# Binding the helical face of a TIGR04076 family protein

The surface covered on this target, a bacterial TIGR04076 family protein, is a largely hydrophobic helical stretch and the loop that follows it. A 94-residue minibinder lays two helices and their connecting loop across it. All structures and outcomes here are computed rather than measured, with effects on binding inferred from models of the complex.

Target sequence: MRHSVQVTVESIFGHCSAGLKKGDSFIIRDHGCMKLENSDGFCPELFFVAFPTCMAFAAGGSLRWEQDGVALVACPDPEARVVARIERV

Starting binder: SRRLERRIEAFASAYAEVFLYVDDDEEGYEELVRAFGRALVMFAYVFGGLSPDDEEEIEEVKRRLYRAVARKLREEDPEVRRRFVEAYRRLFGQ

The two are predicted to dock like this:
Amino acid sequence: MRHSVQVTVESIFGHCSAGLKKGDSFIIRDHGCMKLENSDGFCPELFFVAFPTCMAFAAGGSLRWEQDGVALVACPDPEARVVARIERV
Amino acid sequence: SRRLERRIEAFASAYAEVFLYVDDDEEGYEELVRAFGRALVMFAYVFGGLSPDDEEEIEEVKRRLYRAVARKLREEDPEVRRRFVEAYRRLFGQ
Repeated sequence: MRHSVQVTVESIFGHCSAGLKKGDSFIIRDHGCMKLENSDGFCPELFFVAFPTCMAFAAGGSLRWEQDGVALVACPDPEARVVARIERV
Repeated sequence: SRRLERRIEAFASAYAEVFLYVDDDEEGYEELVRAFGRALVMFAYVFGGLSPDDEEEIEEVKRRLYRAVARKLREEDPEVRRRFVEAYRRLFGQ
């Protein structure tokens, strides 16, 4: 991995049953293998939709839709309507 | 089933968006495809309710996810689909 990657809850427009709040975050770090940090209580649906972007950033890639080095993803749960931002750290 | 299909589409869309728009070297791209292969198994466990003993069912979920990604890529950019299919076959023999 060329970068550690942080996923942060940017906004919540509904009700997240996992209890996520704006500002909650987790980090994917390289410690010889990829490790999730601060992921306790995090929603697996949000993780799954963020994961491809996280892997692209971790590999040193970029995405054409980035704005100022940040990519946004939306949780597919229609009740939660969570948006997370993904950035290299 | 309807929930699972919805999740398959959402996950496939997330990967397709990355494969369509990633700018990376070949080593980085192979890391992405390898990570995708691992994610298919994890998806089967987490959202399919499957365990390691459910080998056939796991493979079916993996095929559904793979096909959904490949379809979305073909709809948007057949050259990107070709690159993805070739890399996946090279890494996993499929």

Each variant is made from the template, the best design so far, and compared with it.

## The two binder helices

The first variant has phenylalanine in place of Tyr15 and isoleucine in place of Val18, both in the binder's first helix. Predicted affinity is lower. In the template, Tyr15 rests on target Pro52, and Val18 on target Pro52, Thr53 and Leu63. The variant cannot be placed reliably on the target, and neither change can be blamed alone.

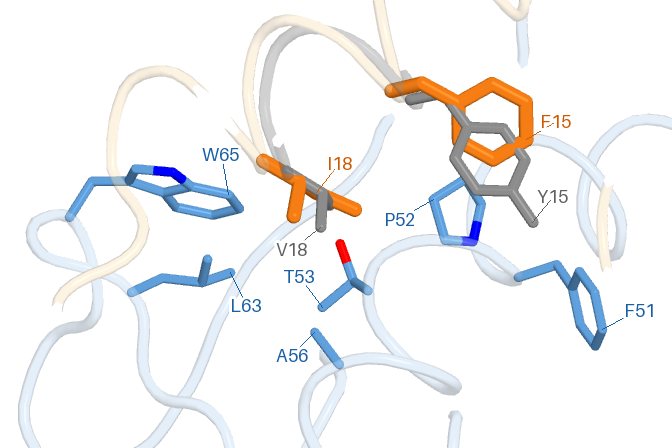
Phenylalanine for Tyr15 and isoleucine for Val18 near target Pro52, Thr53 and Leu63, with old side chains gray, new ones orange and target residues blue. In every panel, a dashed line is a polar contact in that particular model; only those that persist from model to model count as bonds in the text.

With leucine in place of Glu17 in the first helix and glutamate in place of Phe43 in the second, the design ranks lower. The original residues touch target Trp65 and Phe48 respectively, while the new arrangement is uncertain. A charge beside the ring of Phe48 may be costly, but the two effects are not separated.

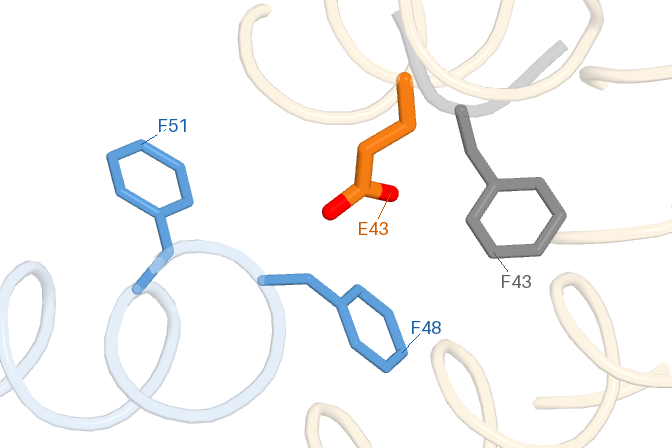
Glutamate for Phe43, beside target Phe48 and Phe51.

Arginine in place of Glu17 improves predicted binding, and this variant becomes the template. Arginine still lies against target Trp65 and adds a backbone hydrogen bond to it. Binder Tyr21 gains a backbone hydrogen bond with target Arg64, while binder Phe11 and Val22 meet target Val49 and Leu63, respectively. The whole helix may be settling more closely.

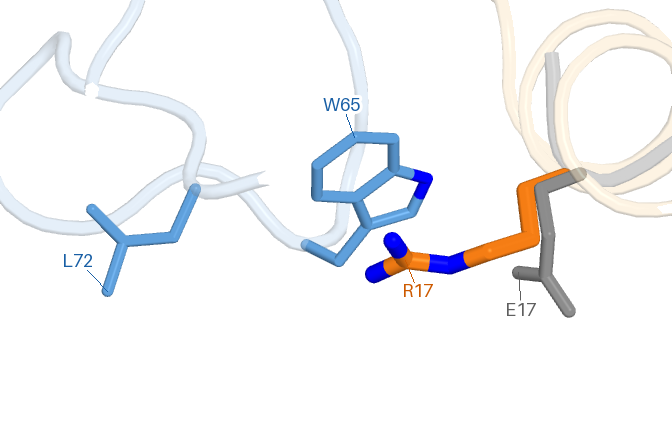
Arginine for Glu17, with target Trp65 and Leu72.

## Around the target's loop and aromatic residues

Arginine in place of Tyr21, at the end of the first helix, reduces predicted binding. It still contacts target Arg64 and Trp65, but the backbone bond to Arg64 disappears, as do hydrogen bonds from binder Arg17 and Asp24. A flat ring probably steadies this region better than a flexible, positive chain beside another arginine.

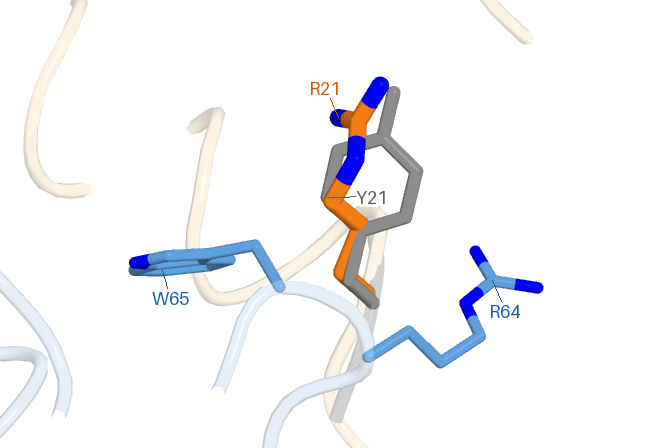
Arginine for Tyr21, with target Arg64 and Trp65.

Asparagine in place of Val22 in the connecting loop, together with isoleucine in place of Ala39 in the second helix, gives far lower predicted affinity. The template's valine touches target Leu63 and its alanine target Phe51; the variant has no dependable binding position. A polar amide against leucine, crowding by the larger isoleucine, or both could be responsible.

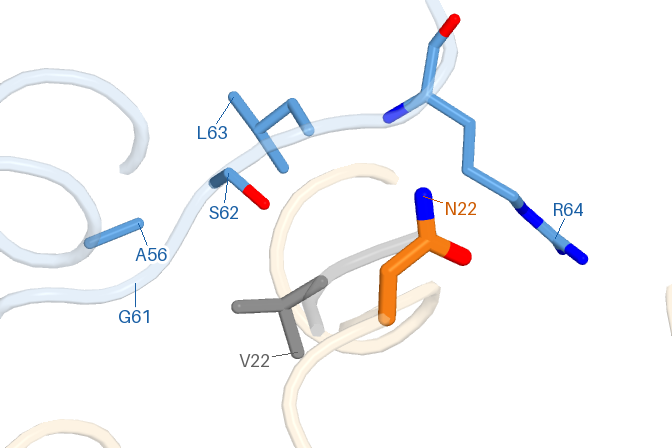
Asparagine for Val22 near target Ser62 and Leu63, with the variant superimposed on the template's pose.

Phenylalanine in place of Tyr21 leaves predicted binding essentially unchanged, and tyrosine stays. Phenylalanine preserves both the packing with target Arg64 and Trp65 and the backbone bond. Set beside the arginine result, this suggests that the ring matters and its hydroxyl is dispensable.

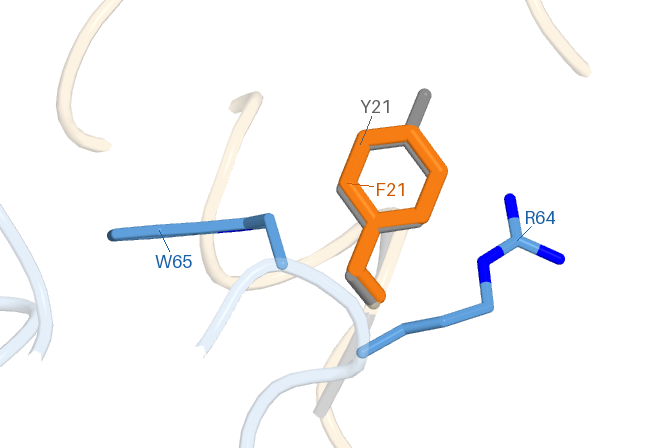
Phenylalanine for Tyr21, with target Arg64 and Trp65.

Leucine in place of Tyr15 ranks far lower. In this template the tyrosine lies against target Phe51 and Pro52, whereas the leucine variant yields no trustworthy complex. Aromatic rings often stack well on proline, so hydrophobicity alone may be insufficient here.

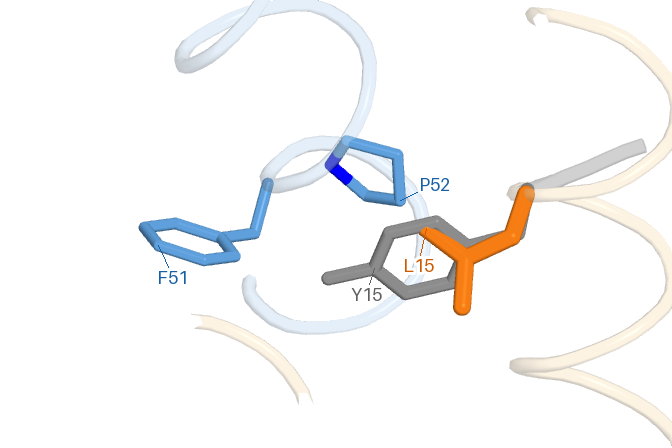
Leucine for Tyr15, beside target Phe51 and Pro52.

With glutamate in place of Asp23 in the connecting loop, predicted affinity is about the same, and the change is not kept. The backbone hydrogen bond with target Ser62 persists, and the longer side chain reaches target Arg64 to form a salt bridge. Competition from water may explain why that pairing adds so little.

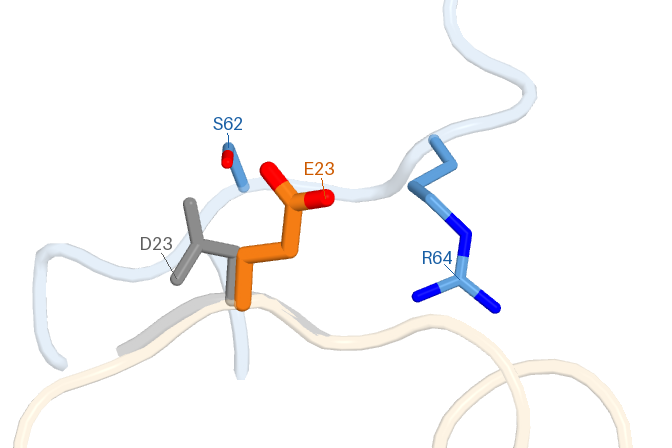
Glutamate for Asp23, with target Ser62 and Arg64.

Glutamine in place of Arg17 sharply reduces predicted binding. Arginine packs against and hydrogen-bonds to target Trp65, but glutamine leaves the binder's placement unresolved. A long, positive side chain may suit the tryptophan ring, although the contacts do not explain so steep a fall, given that glutamate also packed there.

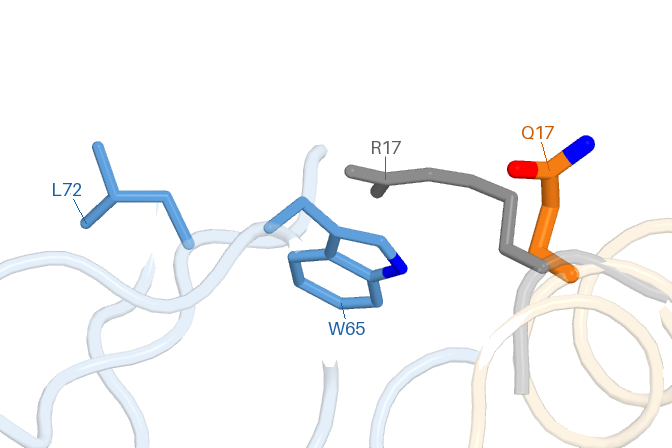
Glutamine for Arg17, near target Trp65 and Leu72.

Valine in place of Phe43 makes predicted affinity far lower. The phenylalanine only grazes target Phe48, so that contact hardly accounts for the loss of a well-defined complex. Its bulk may support the binder's own helices, a role that a short, beta-branched residue would fill poorly.

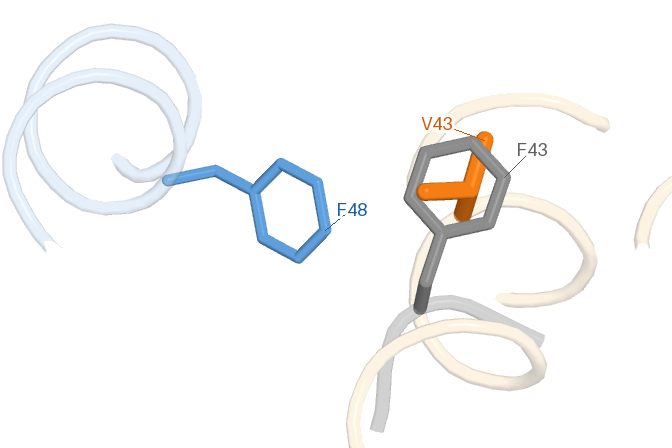
Valine for Phe43, beside target Phe48.

## The binder's connecting loop

Isoleucine in place of Asp24 greatly improves predicted binding and joins Arg17 in the template. Aspartate touches target Gly61 and hydrogen-bonds to its backbone; isoleucine gives up that bond and covers both Gly61 and target Ala59. Elsewhere, binder Phe11 trades target Val49 for Pro52, binder Met42 reaches target Phe51, and binder Arg17 loses its hydrogen bond. Covering this small, uncharged patch with a nonpolar group is probably worth more than holding a carboxylate against it.

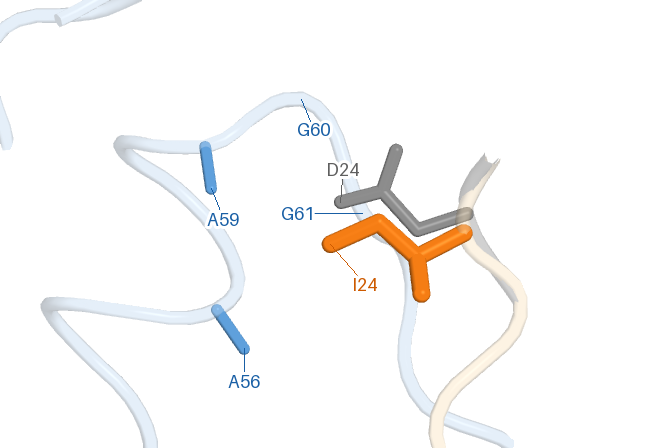
Isoleucine for Asp24, near target Ala59, Gly60 and Gly61.

Glutamate in place of Asp25 ranks about level, so aspartate remains. The salt bridge to target Arg2 goes, and glutamate finds no lasting partner. Binder Arg17 regains its hydrogen bond while binder Met42 leaves target Phe51. Either these shifts offset one another or the salt bridge contributes little.

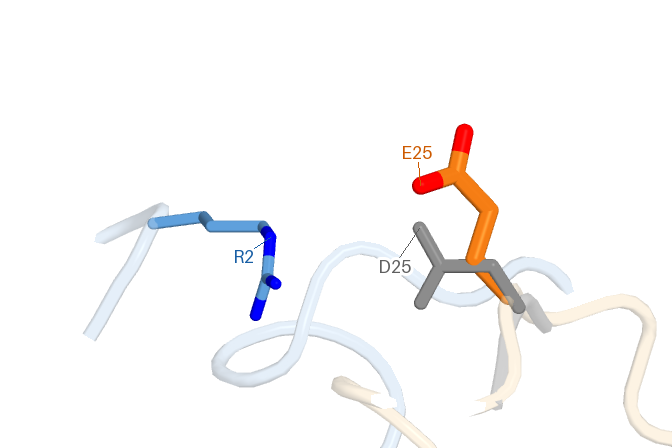
Glutamate for Asp25, with target Arg2.

## The target's helical face

When isoleucine in place of Val18 is the only change, predicted affinity is lower. Isoleucine retains the contacts with target Pro52, Thr53 and Leu63 and adds Trp65, and binder Val22 now touches target Gly61. However, binder Tyr21 loses its backbone bond with target Arg64. The extra bulk may wedge the backbones apart, so more contact need not mean a better fit.

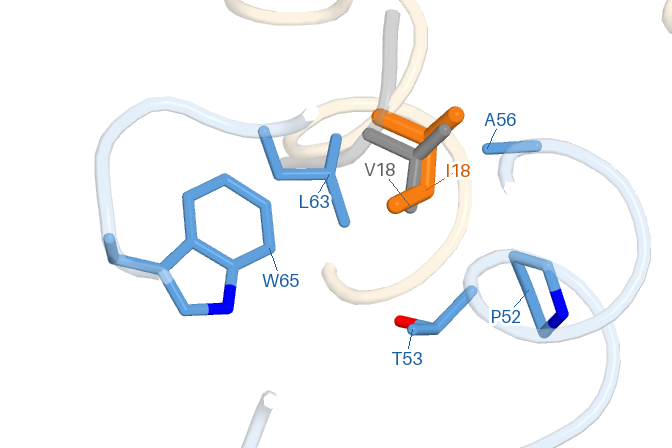
Isoleucine for Val18, among target Pro52, Thr53, Leu63 and Trp65.

Proline in place of Val46, in the second helix, makes little difference to predicted binding and is not adopted. Both residues touch target Phe48. Binder Phe11 and Met42 lose contact with that ring, and Phe11 with target Pro52, while binder Phe43 gains target Phe47 and Phe51. Proline usually disrupts helices, but its position near the helix end and this repacking may make it tolerable.

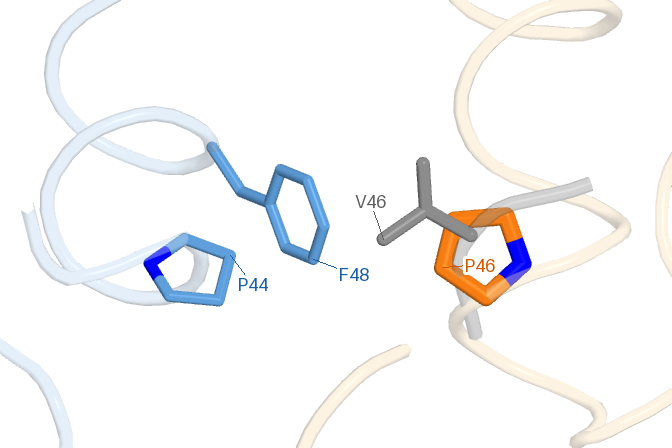
Proline for Val46, near target Pro44 and Phe48.

The variant with isoleucine in place of Phe11 and tryptophan in place of Tyr15 ranks higher, and both changes enter the template. Isoleucine keeps the contact with target Phe48 but gives up Pro52, and binder Val18 leaves target Thr53. Tryptophan spans target Phe51 and Pro52, where the preceding template's tyrosine meets only Pro52. A broader ring is a plausible advantage, consistent with the poorer leucine and phenylalanine variants at position 15, but neither change is tested alone.

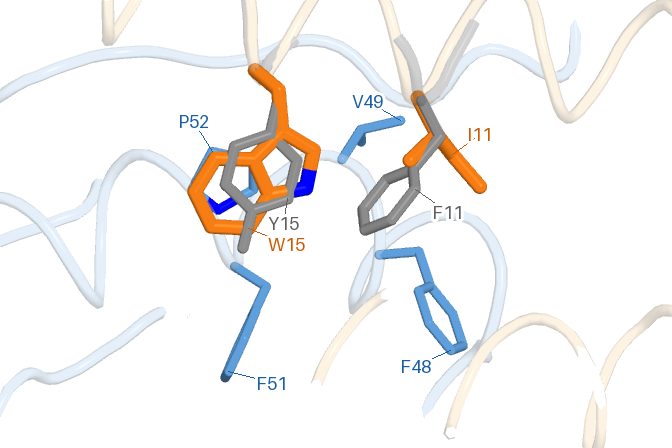
Isoleucine for Phe11 and tryptophan for Tyr15, against target Phe48, Phe51 and Pro52.

Leucine in place of Met42, in the second helix, leaves predicted affinity roughly unchanged, and methionine is retained. Methionine touches target Phe48 and Phe51, leucine just Phe48. The longer reach therefore seems unnecessary.

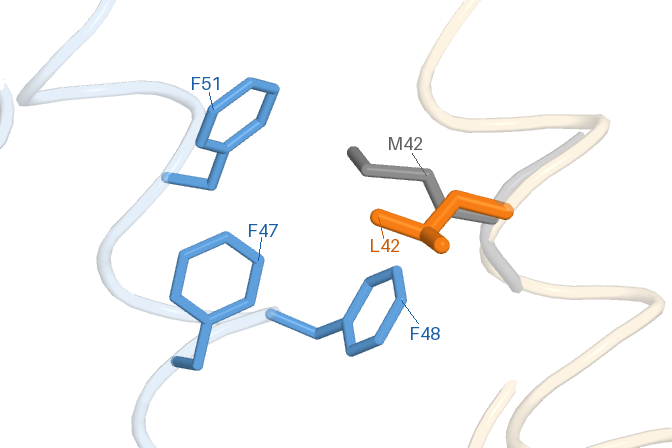
Leucine for Met42, beside target Phe47, Phe48 and Phe51.

## The interface as a whole

The best design carries Ile11, Trp15, Arg17 and Ile24, and its predicted affinity is far higher than that of the start.

Best design: SRRLERRIEAIASAWARVFLYVDIDEEGYEELVRAFGRALVMFAYVFGGLSPDDEEEIEEVKRRLYRAVARKLREEDPEVRRRFVEAYRRLFGQ

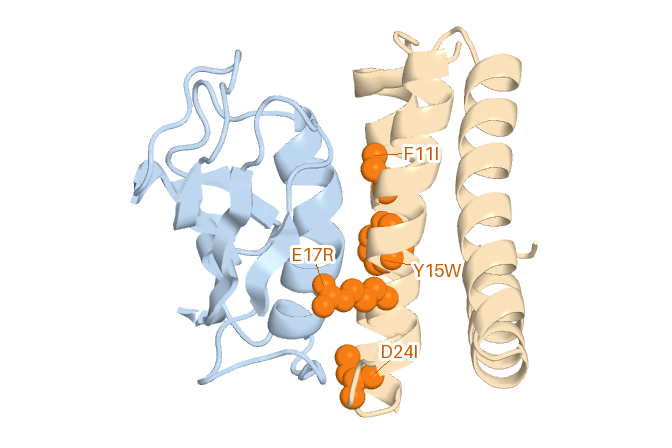
The whole complex, with the target pale blue, the binder pale orange and side chains that differ from the start as orange spheres.

Over the target's helical face, the predictions favor a hydrophobic cover: a large aromatic residue at binder position 15 against target Phe51 and Pro52, best as tryptophan paired with isoleucine at 11, and compact valine at 18. They also favor keeping binder Phe43, while positions 42 and 46 tolerate the nonpolar replacements tried.

Along the target's loop, they favor binder arginine at 17 against target Trp65, an aromatic ring at 21 against target Arg64 and Trp65, and especially nonpolar isoleucine at 24 over target Ala59 and Gly61. Backbone pairing with this loop appears worth preserving, whereas salt bridges from binder positions 23 and 25 seem to matter little. The changes to avoid are removing the rings at 15, 21 or 43, putting glutamine at 17, enlarging valine to isoleucine at 18, and combining a polar residue at 22 with a bulkier one at 39.